The target is ATP phosphoribosyltransferase from Acinetobacter baylyi, which catalyses the first reaction of histidine biosynthesis. The site considered here combines a hydrophobic patch, a loop bearing a tyrosine, and several charged side chains.

Target sequence: MMNDMRNDDPNFNVMGNFDHGLTLALSKGRILKETLPLLEAAGINLLEDPEKSRKLIFPTTHQKVRILILRASDVPTYVENGAADFGVAGKDVLMEHGAQHVYELLDLKIANCKLMTAGKVGMQHPKGRLKIATKYVNLTRQYYASLGEQVDVIKLYGSMELAPLVGLGDYIVDVVDTGNTLRANGLEPLEEIMKVSSRLIVNKASFKRKQALLDPILAQVEEAVNQR

Starting minibinder, 79 residues: SLWEKLKELAEKNEEIQYGLLAYAISKMKDIEKAKEHFKEVFAKLMKLGLEEEAEYLVDAVLDEGIMTKEEVEEVRDEY

Predicted structure:
């Protein structure tokens, strides 16, 4: 309950009783699964499984840390804006987003995959301007610019494997782990753009203002990464 | 149409369809029809428990200015 603050106060802080704590942004799936053992080294354990809950905010065994569950693509925005103090995001997501006002402090060496071009099996390299279907618009343009090649990018919002089959693009750009999904859809990987692992990122203001809370956690997580 | 072709394919391969359906909706010239298709596909995805895929559709309609955040939240509140 608000005590001395009014709703119309422009400086009113709605963060409440967590003003002196940390919010950690994570995404479901591989990042959550593989980050949890590293967080355990810092005394941070979940009390329930976020994969089986519609809740977005989860307390942990660490009284100063709560976890906010987001889509992977939203993590850099929430950390950049300070809605989360720190977070875990894949390097692909970080580079595509281009977030300002975050420090990328640690490679967690988890959730490893590759960002690759891919196309239909046996397809010859098109003679004209390439059309690339992808959700990684910025990374794709940067990659082909580094090769001196101009391309047309078709922005898609998820699973790209059907796009070449229906004539939307010559190639795709997507993350690839084993290649099984590509092969199941008659595609093959072509060129590696970059190797991807997940990174620990921190809001720049939080790093300065909450250093006493962050430093021991960051050190314990870094030690856990080094011991793997 | 592109929408009709992709919807037919999507009924056969649900995992791939949602990214392409989002693309098709995002390129529709008839904004009110695009909103109706959004609601139809969003409802189907939520009934199937495919919440992350439903958010791809949200990204498409927000990015292209087809719907506002408020309009999307009204649809989301039904689920």
């Amino acid at each position: 309950m608000m005590n001395d603050m009014r709703n119309d106060d422009p400086n009113f802080n709605v963060m409440g009783n967590f003003d002196h704590g940390l919010t950690l942004a994570l995404s479901k799936g591989r990042i959550l699964k593989e980050t949890l053992p590293l967080l355990e080294a810092a005394g941070i354990n979940l009390l329930e499984d976020p994969e089986k809950s519609r809740k977005l905010i989860f307390p942990t065994t660490h009284q100063k840390v709560r976890i906010l569950i987001l889509r992977a693509s939203d993590v850099p925005t929430y950390v950049e804006n300070g809605a989360a103090d720190f977070g875990v995001a894949g390097k692909d997501v970080l580079m595509e987003h281009g977030a300002q006002h975050v420090y990328e402090l640690l490679d967690l060496k988890i959730a490893n995959c590759k960002l690759m071009t891919a196309g239909k099996v046996g397809m010859q390299h098109p003679k004209g301007r390439l059309k690339i279907a992808t959700k990684y618009v910025n990374l794709t343009r940067q990659y082909y610019a580094s090769l001196g090649e101009q391309v047309d990018v078709i922005k898609l919002y998820g699973s790209m494997e059907l796009a070449p089959l229906v004539g939307l693009g010559d190639y795709i750009v997507d993350v690839v782990d084993t290649g099984n999904t590509l092969r199941a859809n008659g595609l093959e990987p072509l060129e590696e753009i970059m190797k991807v692992s997940s990174r620990l990122i921190v809001n720049k203001a939080s790093f300065k203002r909450k250093q006493a809370l962050l430093d021991p956690i960051l050190a314990q997580v870094e030690e856990a990464v080094n011991q793997r | 149409s592109l929408w009709e072709k992709l919807k037919e394919l999507a009924e056969k391969n649900e995992e791939i369809q949602y990214g392409l359906l989002a693309y098709a909706i995002s390129k529709m010239k008839d904004i009110e029809k695009a909103k109706e298709h959004f609601k139809e596909v969003f409802a189907k995805l939520m009934k199937l428990g495919l919440e992350e895929e439903a958010e791809y559709l949200v990204d498409a309609v927000l990015d292209e200015g087809i719907m506002t955040k408020e309009e999307v939240e009204e649809v989301r509140d039904e689920y």

All structures and binding outcomes below are computed predictions, not measurements.

On the target, I154, L156, L162, V166 and L168 form the patch, Y157, G158 and S159 lie in the loop, and R54, R71, D74 and K155 supply charge. The starting binder places helix 2 against the patch and helix 4 against target Y157 and the basic residues. Each step mutates the current lead, the best binder so far.

Step 1 changes Y to D at position 56 in helix 4 and E to D at position 73 in helix 5. Y56 rests on target Y157, while E73 has no stable partner. Once these mutations are made, the binder is predicted to bind more tightly, and both are kept. D56 still meets target Y157 and adds a salt bridge to target R71. Charge pairing plausibly helps, although neither mutation is tested alone.

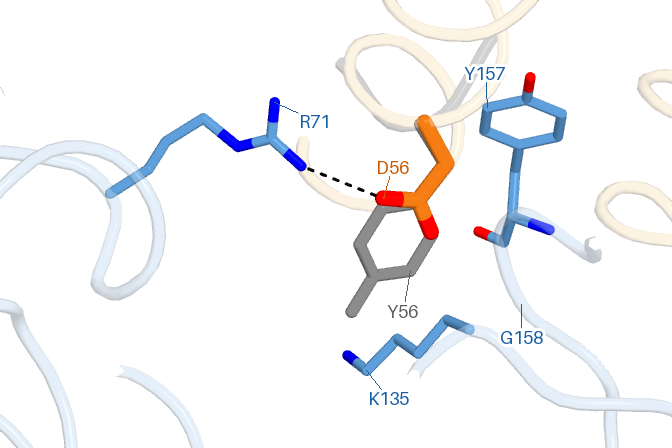
Y to D at position 56, with the old side chain gray, the new one orange, and target residues, including R71 and Y157, blue. Dashes in these pictures mark polar contacts in a single prediction; a bond that most other predictions lack is treated as absent in the text.

Step 2 changes L to W at position 20, E to W at 52 and D to I at 56. L20, in helix 2, lies against target L156, L162 and A163, and both helix 4 acids pair with target R71. With these mutations, we expect far looser binding, so the lead stands. No reliable pose emerges. Tryptophan may crowd the patch, or the loss of two acids may be responsible.

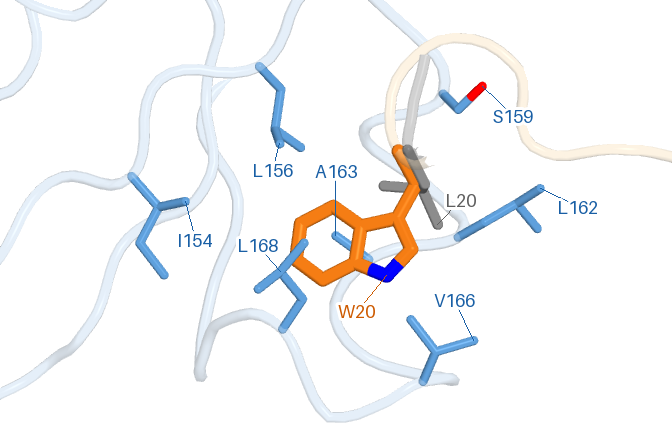
L to W at position 20, overlaid on the earlier pose, near target L156, L162 and A163.

Step 3 changes L to F at position 9 in helix 1, S to A at 26 in helix 2 and K to Y at 69 in helix 5. L9 grazes target V166, and the others make no lasting contact. Against the current lead, the variant is predicted to be a poorer binder and is dropped. F9 presses on target V166, A26 brushes target Y157, and Y69 hydrogen-bonds to target D74. However, D56 loses its salt bridge and L20 leaves target L156, which may outweigh the gains.

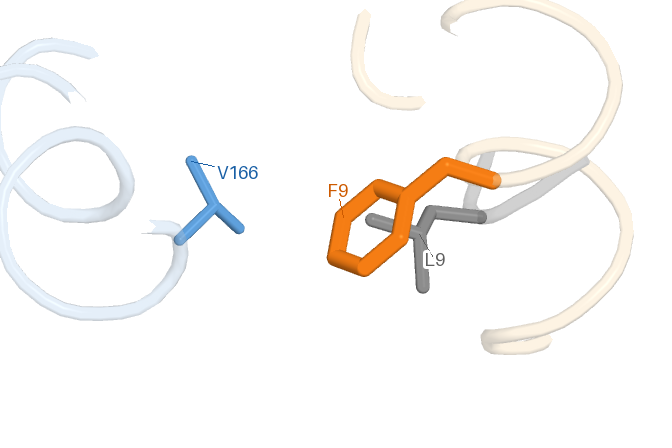
L to F at position 9, beside target V166.

Step 4 changes only Q to A at position 17, where the helix 2 glutamine leans on target L162. This binder is computed to bind more strongly and becomes the lead. A17 only skims target S159 and L162, but neighbouring I16 gains a backbone hydrogen bond to target S159. The smaller side chain probably lets the helix settle against the loop.

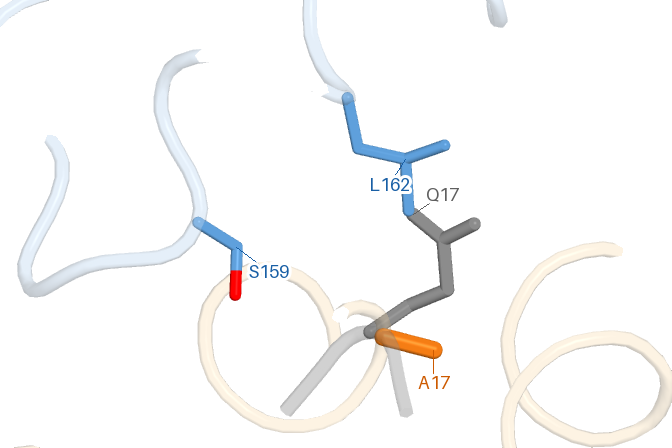
Q to A at position 17, with target S159 and L162.

Step 5 changes G to A at position 19 in helix 2, and E to K at 55 and D to K at 63 in helix 4. G19 makes a backbone hydrogen bond to target S159, E55 touches target R71, and D63 engages target K155 and Y157. Once these are in place, predicted binding is far looser, and the variant is discarded. It has no dependable pose. Lysines facing a basic surface would likely be repelled, though the alanine may also contribute.

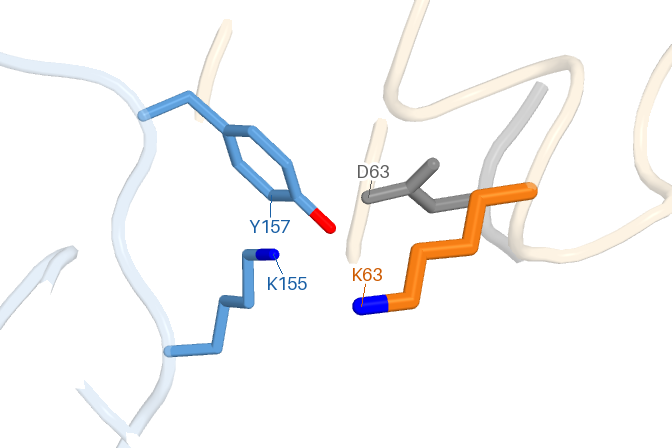
D to K at position 63, overlaid on the earlier pose, with target K155 and Y157.

Step 6 changes L to F at position 9, I to T at 16 and K to Y at 69. L9 grazes target V166, I16 in helix 2 meets target S159 and L162, and K69 has no steady partner. If we introduce all three, we see tighter predicted binding, and they carry forward. F9, L6 and L20 now rest on target V166, while Y69 hydrogen-bonds to target R71 and D74. Broader hydrophobic cover and new polar bonds may both help. Two of these mutations also appear in step 3, so their value seems to depend on context.

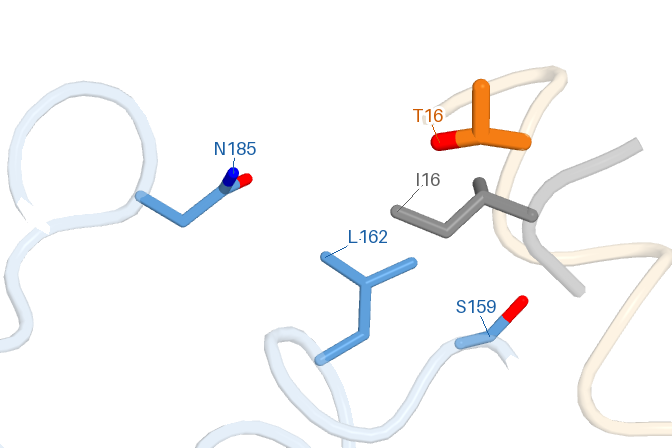
I to T at position 16, near target S159 and L162.

Step 7 changes G to A at position 19, Y to F at 23 and L to A at 45. G19 brushes target S159, Y23 in helix 2 covers target I154, K155, L156 and L168, and L45 in helix 3 makes no stable contact. Against the current lead, this is predicted to be a much poorer binder and is rejected. A19 meets target G158, F23 keeps its hydrophobic partners but loses target K155, and D56 leaves target G158. The added methyl or missing hydroxyl may disturb the fit, or trimming L45 may weaken the fold.

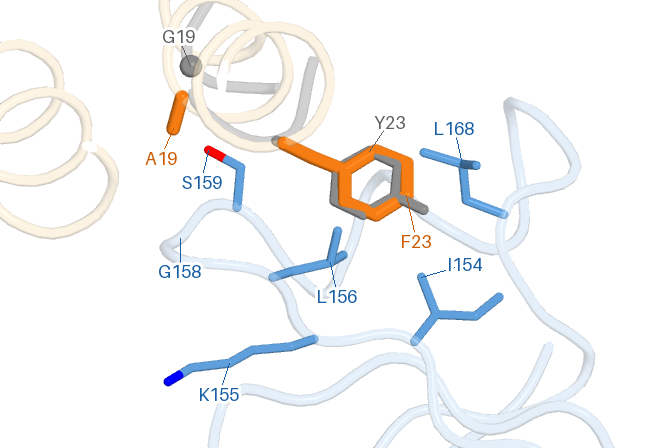
Y to F at position 23 and G to A at 19, with target I154, L156, G158 and L168.

Step 8 changes G to S at position 19, A to P at 24 in helix 2 and R to Y at 76 in helix 5. G19 and R76 lightly touch target S159 and R54 respectively, and A24 has no partner. This binder is modelled as binding more strongly and takes the lead. S19 hydrogen-bonds to target S159, while P24 and Y76 make no steady contact. Elsewhere, L2 reaches target L168 and E14 reaches target L162. A small hydroxyl plausibly suits the polar loop, but its share is unknown.

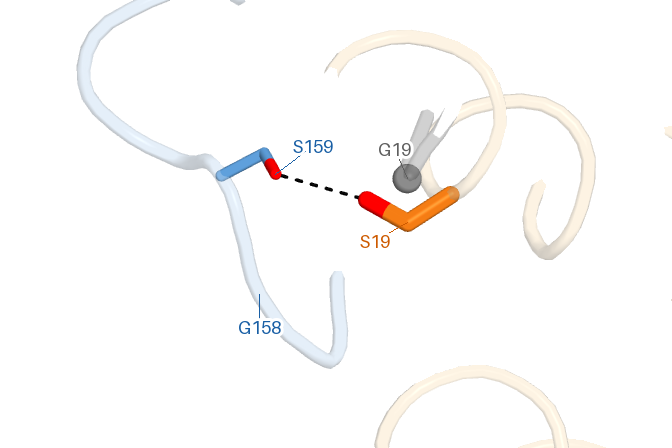
G to S at position 19, with target G158 and S159.

Step 9 changes A to G at position 22 and S to A at 26, both in helix 2, and L to A at 45. None of the old residues holds a contact with the target. Once mutated, the binder is expected to bind more tightly, and it becomes the lead. A26 and E64 settle on target Y157, G22 grazes it, and S19 meets target G158. Small residues may make room for the tyrosine ring. Alanine at 45 appears tolerable, shifting suspicion in step 7 toward positions 19 and 23.

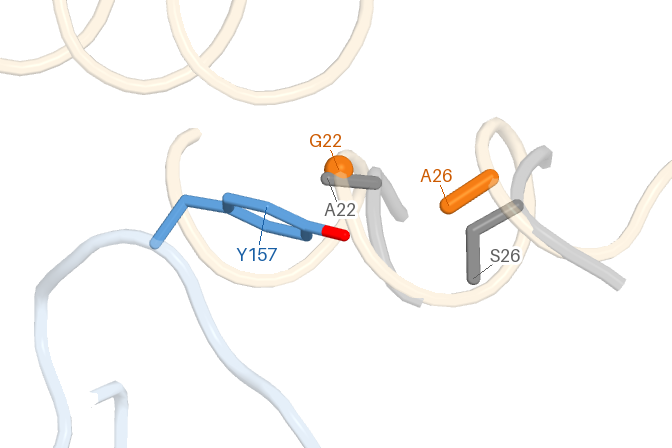
S to A at position 26 and A to G at 22, beside target Y157.

Step 10 changes S to G at position 19 and Y to E at 69. S19 hydrogen-bonds to target S159, and Y69 to target R71 and D74. With these mutations, predicted binding stays about level, and the lead is retained. G19 only brushes the loop, and E69 sits near the like charge of target D74. The contacts do not explain why this costs so little.

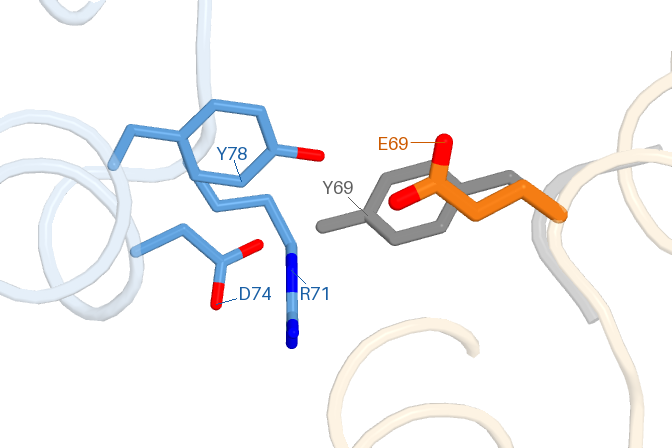
Y to E at position 69, with target R71, D74 and Y78.

Step 11 changes A to Q at position 17, D to E at 73 and Y to R at 76. In the current lead, A17 skims target L162, D73 forms a salt bridge with target R54, and Y76 lies against that arginine. The mutations are predicted to leave a far poorer binder and are dropped. Q17 leans on target L162 again, E73 loses the bridge, and R76 brings positive charge close to target R54 despite a backbone hydrogen bond. Bulk at 17, as step 4 suggests, and poorer charge matching may both matter.

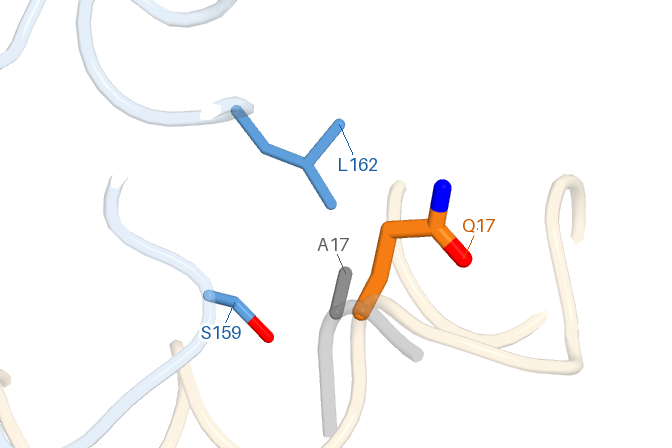
A to Q at position 17, with target S159 and L162.

Step 12 changes A to L at position 26, D to Y at 73 and Y to R at 76. A26 rests on target Y157, and the other two engage target R54. This binder is computed to bind more weakly, so the lead holds. L26 only grazes target Y157, Y73 meets target P10, and R76 has no steady partner. Leucine may fit the ring less well, and releasing target R54 probably adds a cost.

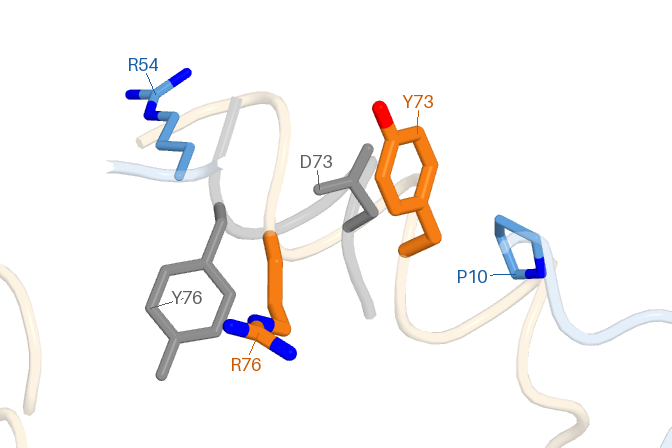
D to Y at position 73 and Y to R at 76, with target P10 and R54.

Step 13 changes F to L at position 9 and D to E at 73. F9 covers target V166, and D73 pairs with target R54. Once both are changed, modelled binding is far looser, and neither is kept. L9 scarcely reaches target V166, L6 loses it, and E73 has no stable contact. Both mutations preserve chemical class, which suggests that size and reach matter at one or both positions.

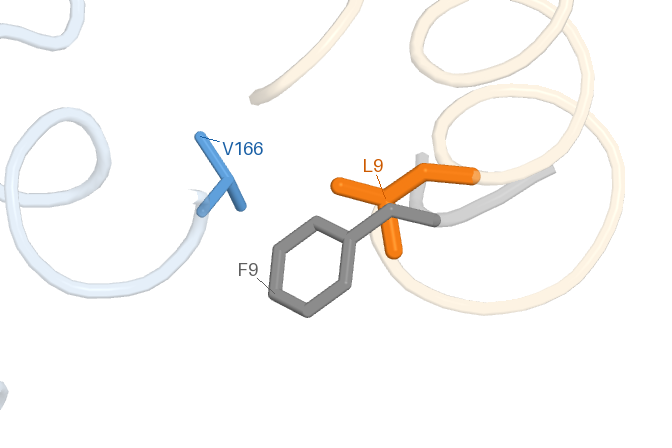
F to L at position 9, beside target V166.

Step 14 changes S to G at position 19 and D to N at 56. S19 meets target G158 and S159, while D56 now rests on target Y157 and G158 without a salt bridge. If we introduce both, we expect roughly steady binding, and the lead stays. G19 loses the hydrogen bond, but N56 keeps the packing and bonds to the backbone of target Y157. The charge at 56 may be dispensable here, or the two effects may cancel.

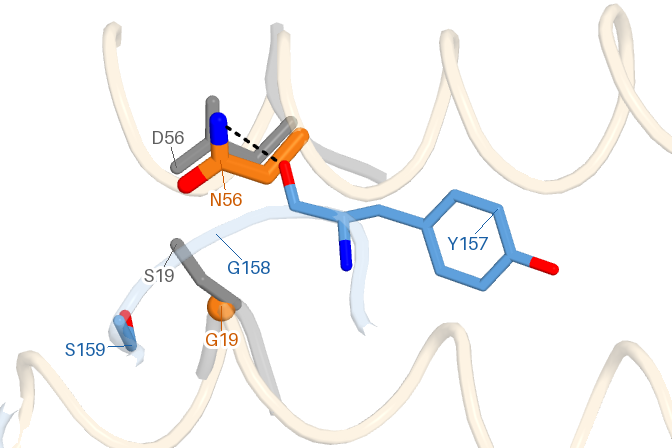
D to N at position 56 and S to G at 19, with target Y157, G158 and S159.

Step 15 changes T to A at position 16, A to Q at 17 and D to G at 63. T16 makes a backbone hydrogen bond to target S159, A17 skims target L162, and D63 pairs with target R71 while touching target Y157. Against the current lead, the variant is predicted to be much poorer and is rejected. A16 keeps the backbone bond, Q17 contacts target L162, and G63 merely brushes target R71. The lost salt bridge and restored glutamine are both plausible causes.

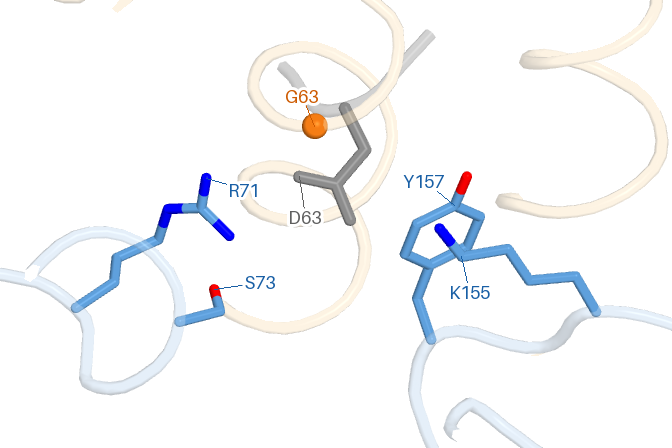
D to G at position 63, with target R71, K155 and Y157.

Step 16 changes E to P at position 14, a binder loop residue that rests on target L162. This binder is predicted to bind far more weakly and is set aside. P14 makes no stable contact, and L2, L20 and D73 lose target L168, L156 and R54 respectively. Such scattered losses suggest that proline's restricted backbone alters how the whole binder sits.

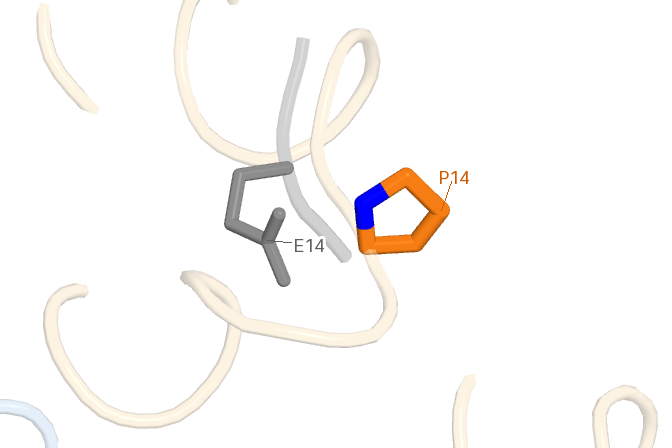
E to P at position 14, with the old binder laid onto the new pose and no target residue near enough to draw.

The best design overall is the lead from step 9. It has a confidently modelled interface and is predicted to bind far better than the start. It carries F9, T16, A17, S19, G22, P24, A26, A45, D56, Y69, D73 and Y76.

Final sequence: SLWEKLKEFAEKNEETAYSLLGYPIAKMKDIEKAKEHFKEVFAKAMKLGLEEEAEDLVDAVLDEGIMTYEEVDEVYDEY

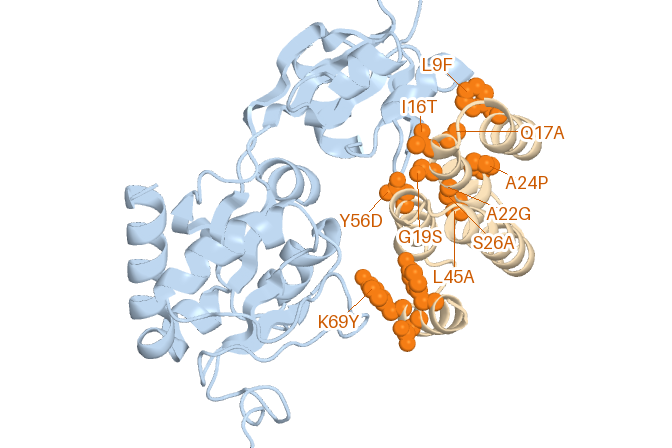
The final complex, with the target pale blue, the binder pale orange, and side chains that differ from the start as orange spheres.

The predictions favor a binder that covers the target's hydrophobic patch with L2, L6, F9, L20 and Y23, keeping an aromatic ring against target V166. Beside the target loop, they favor small side chains: alanine at 17, the only gain isolated by a single mutation, serine or glycine at 19, glycine at 22 and alanine at 26. Binder A26, A60, D63, E64 and an aspartate or asparagine at 56 surround target Y157. Acids answer the arginines, with D59 and D63 facing target R71, and D73 and D77 facing target R54 alongside Y76. The hydrogen bonds of S19 and Y69 appear less essential.

The clearest thing to avoid is proline at 14, followed by glutamine at 17. With less certainty, because the mutations come in groups, the predictions also disfavor alanine at 19, extra bulk at 20 or 26, phenylalanine at 23, loss of aspartate at 63 or 73, and positive charge facing the target's basic residues.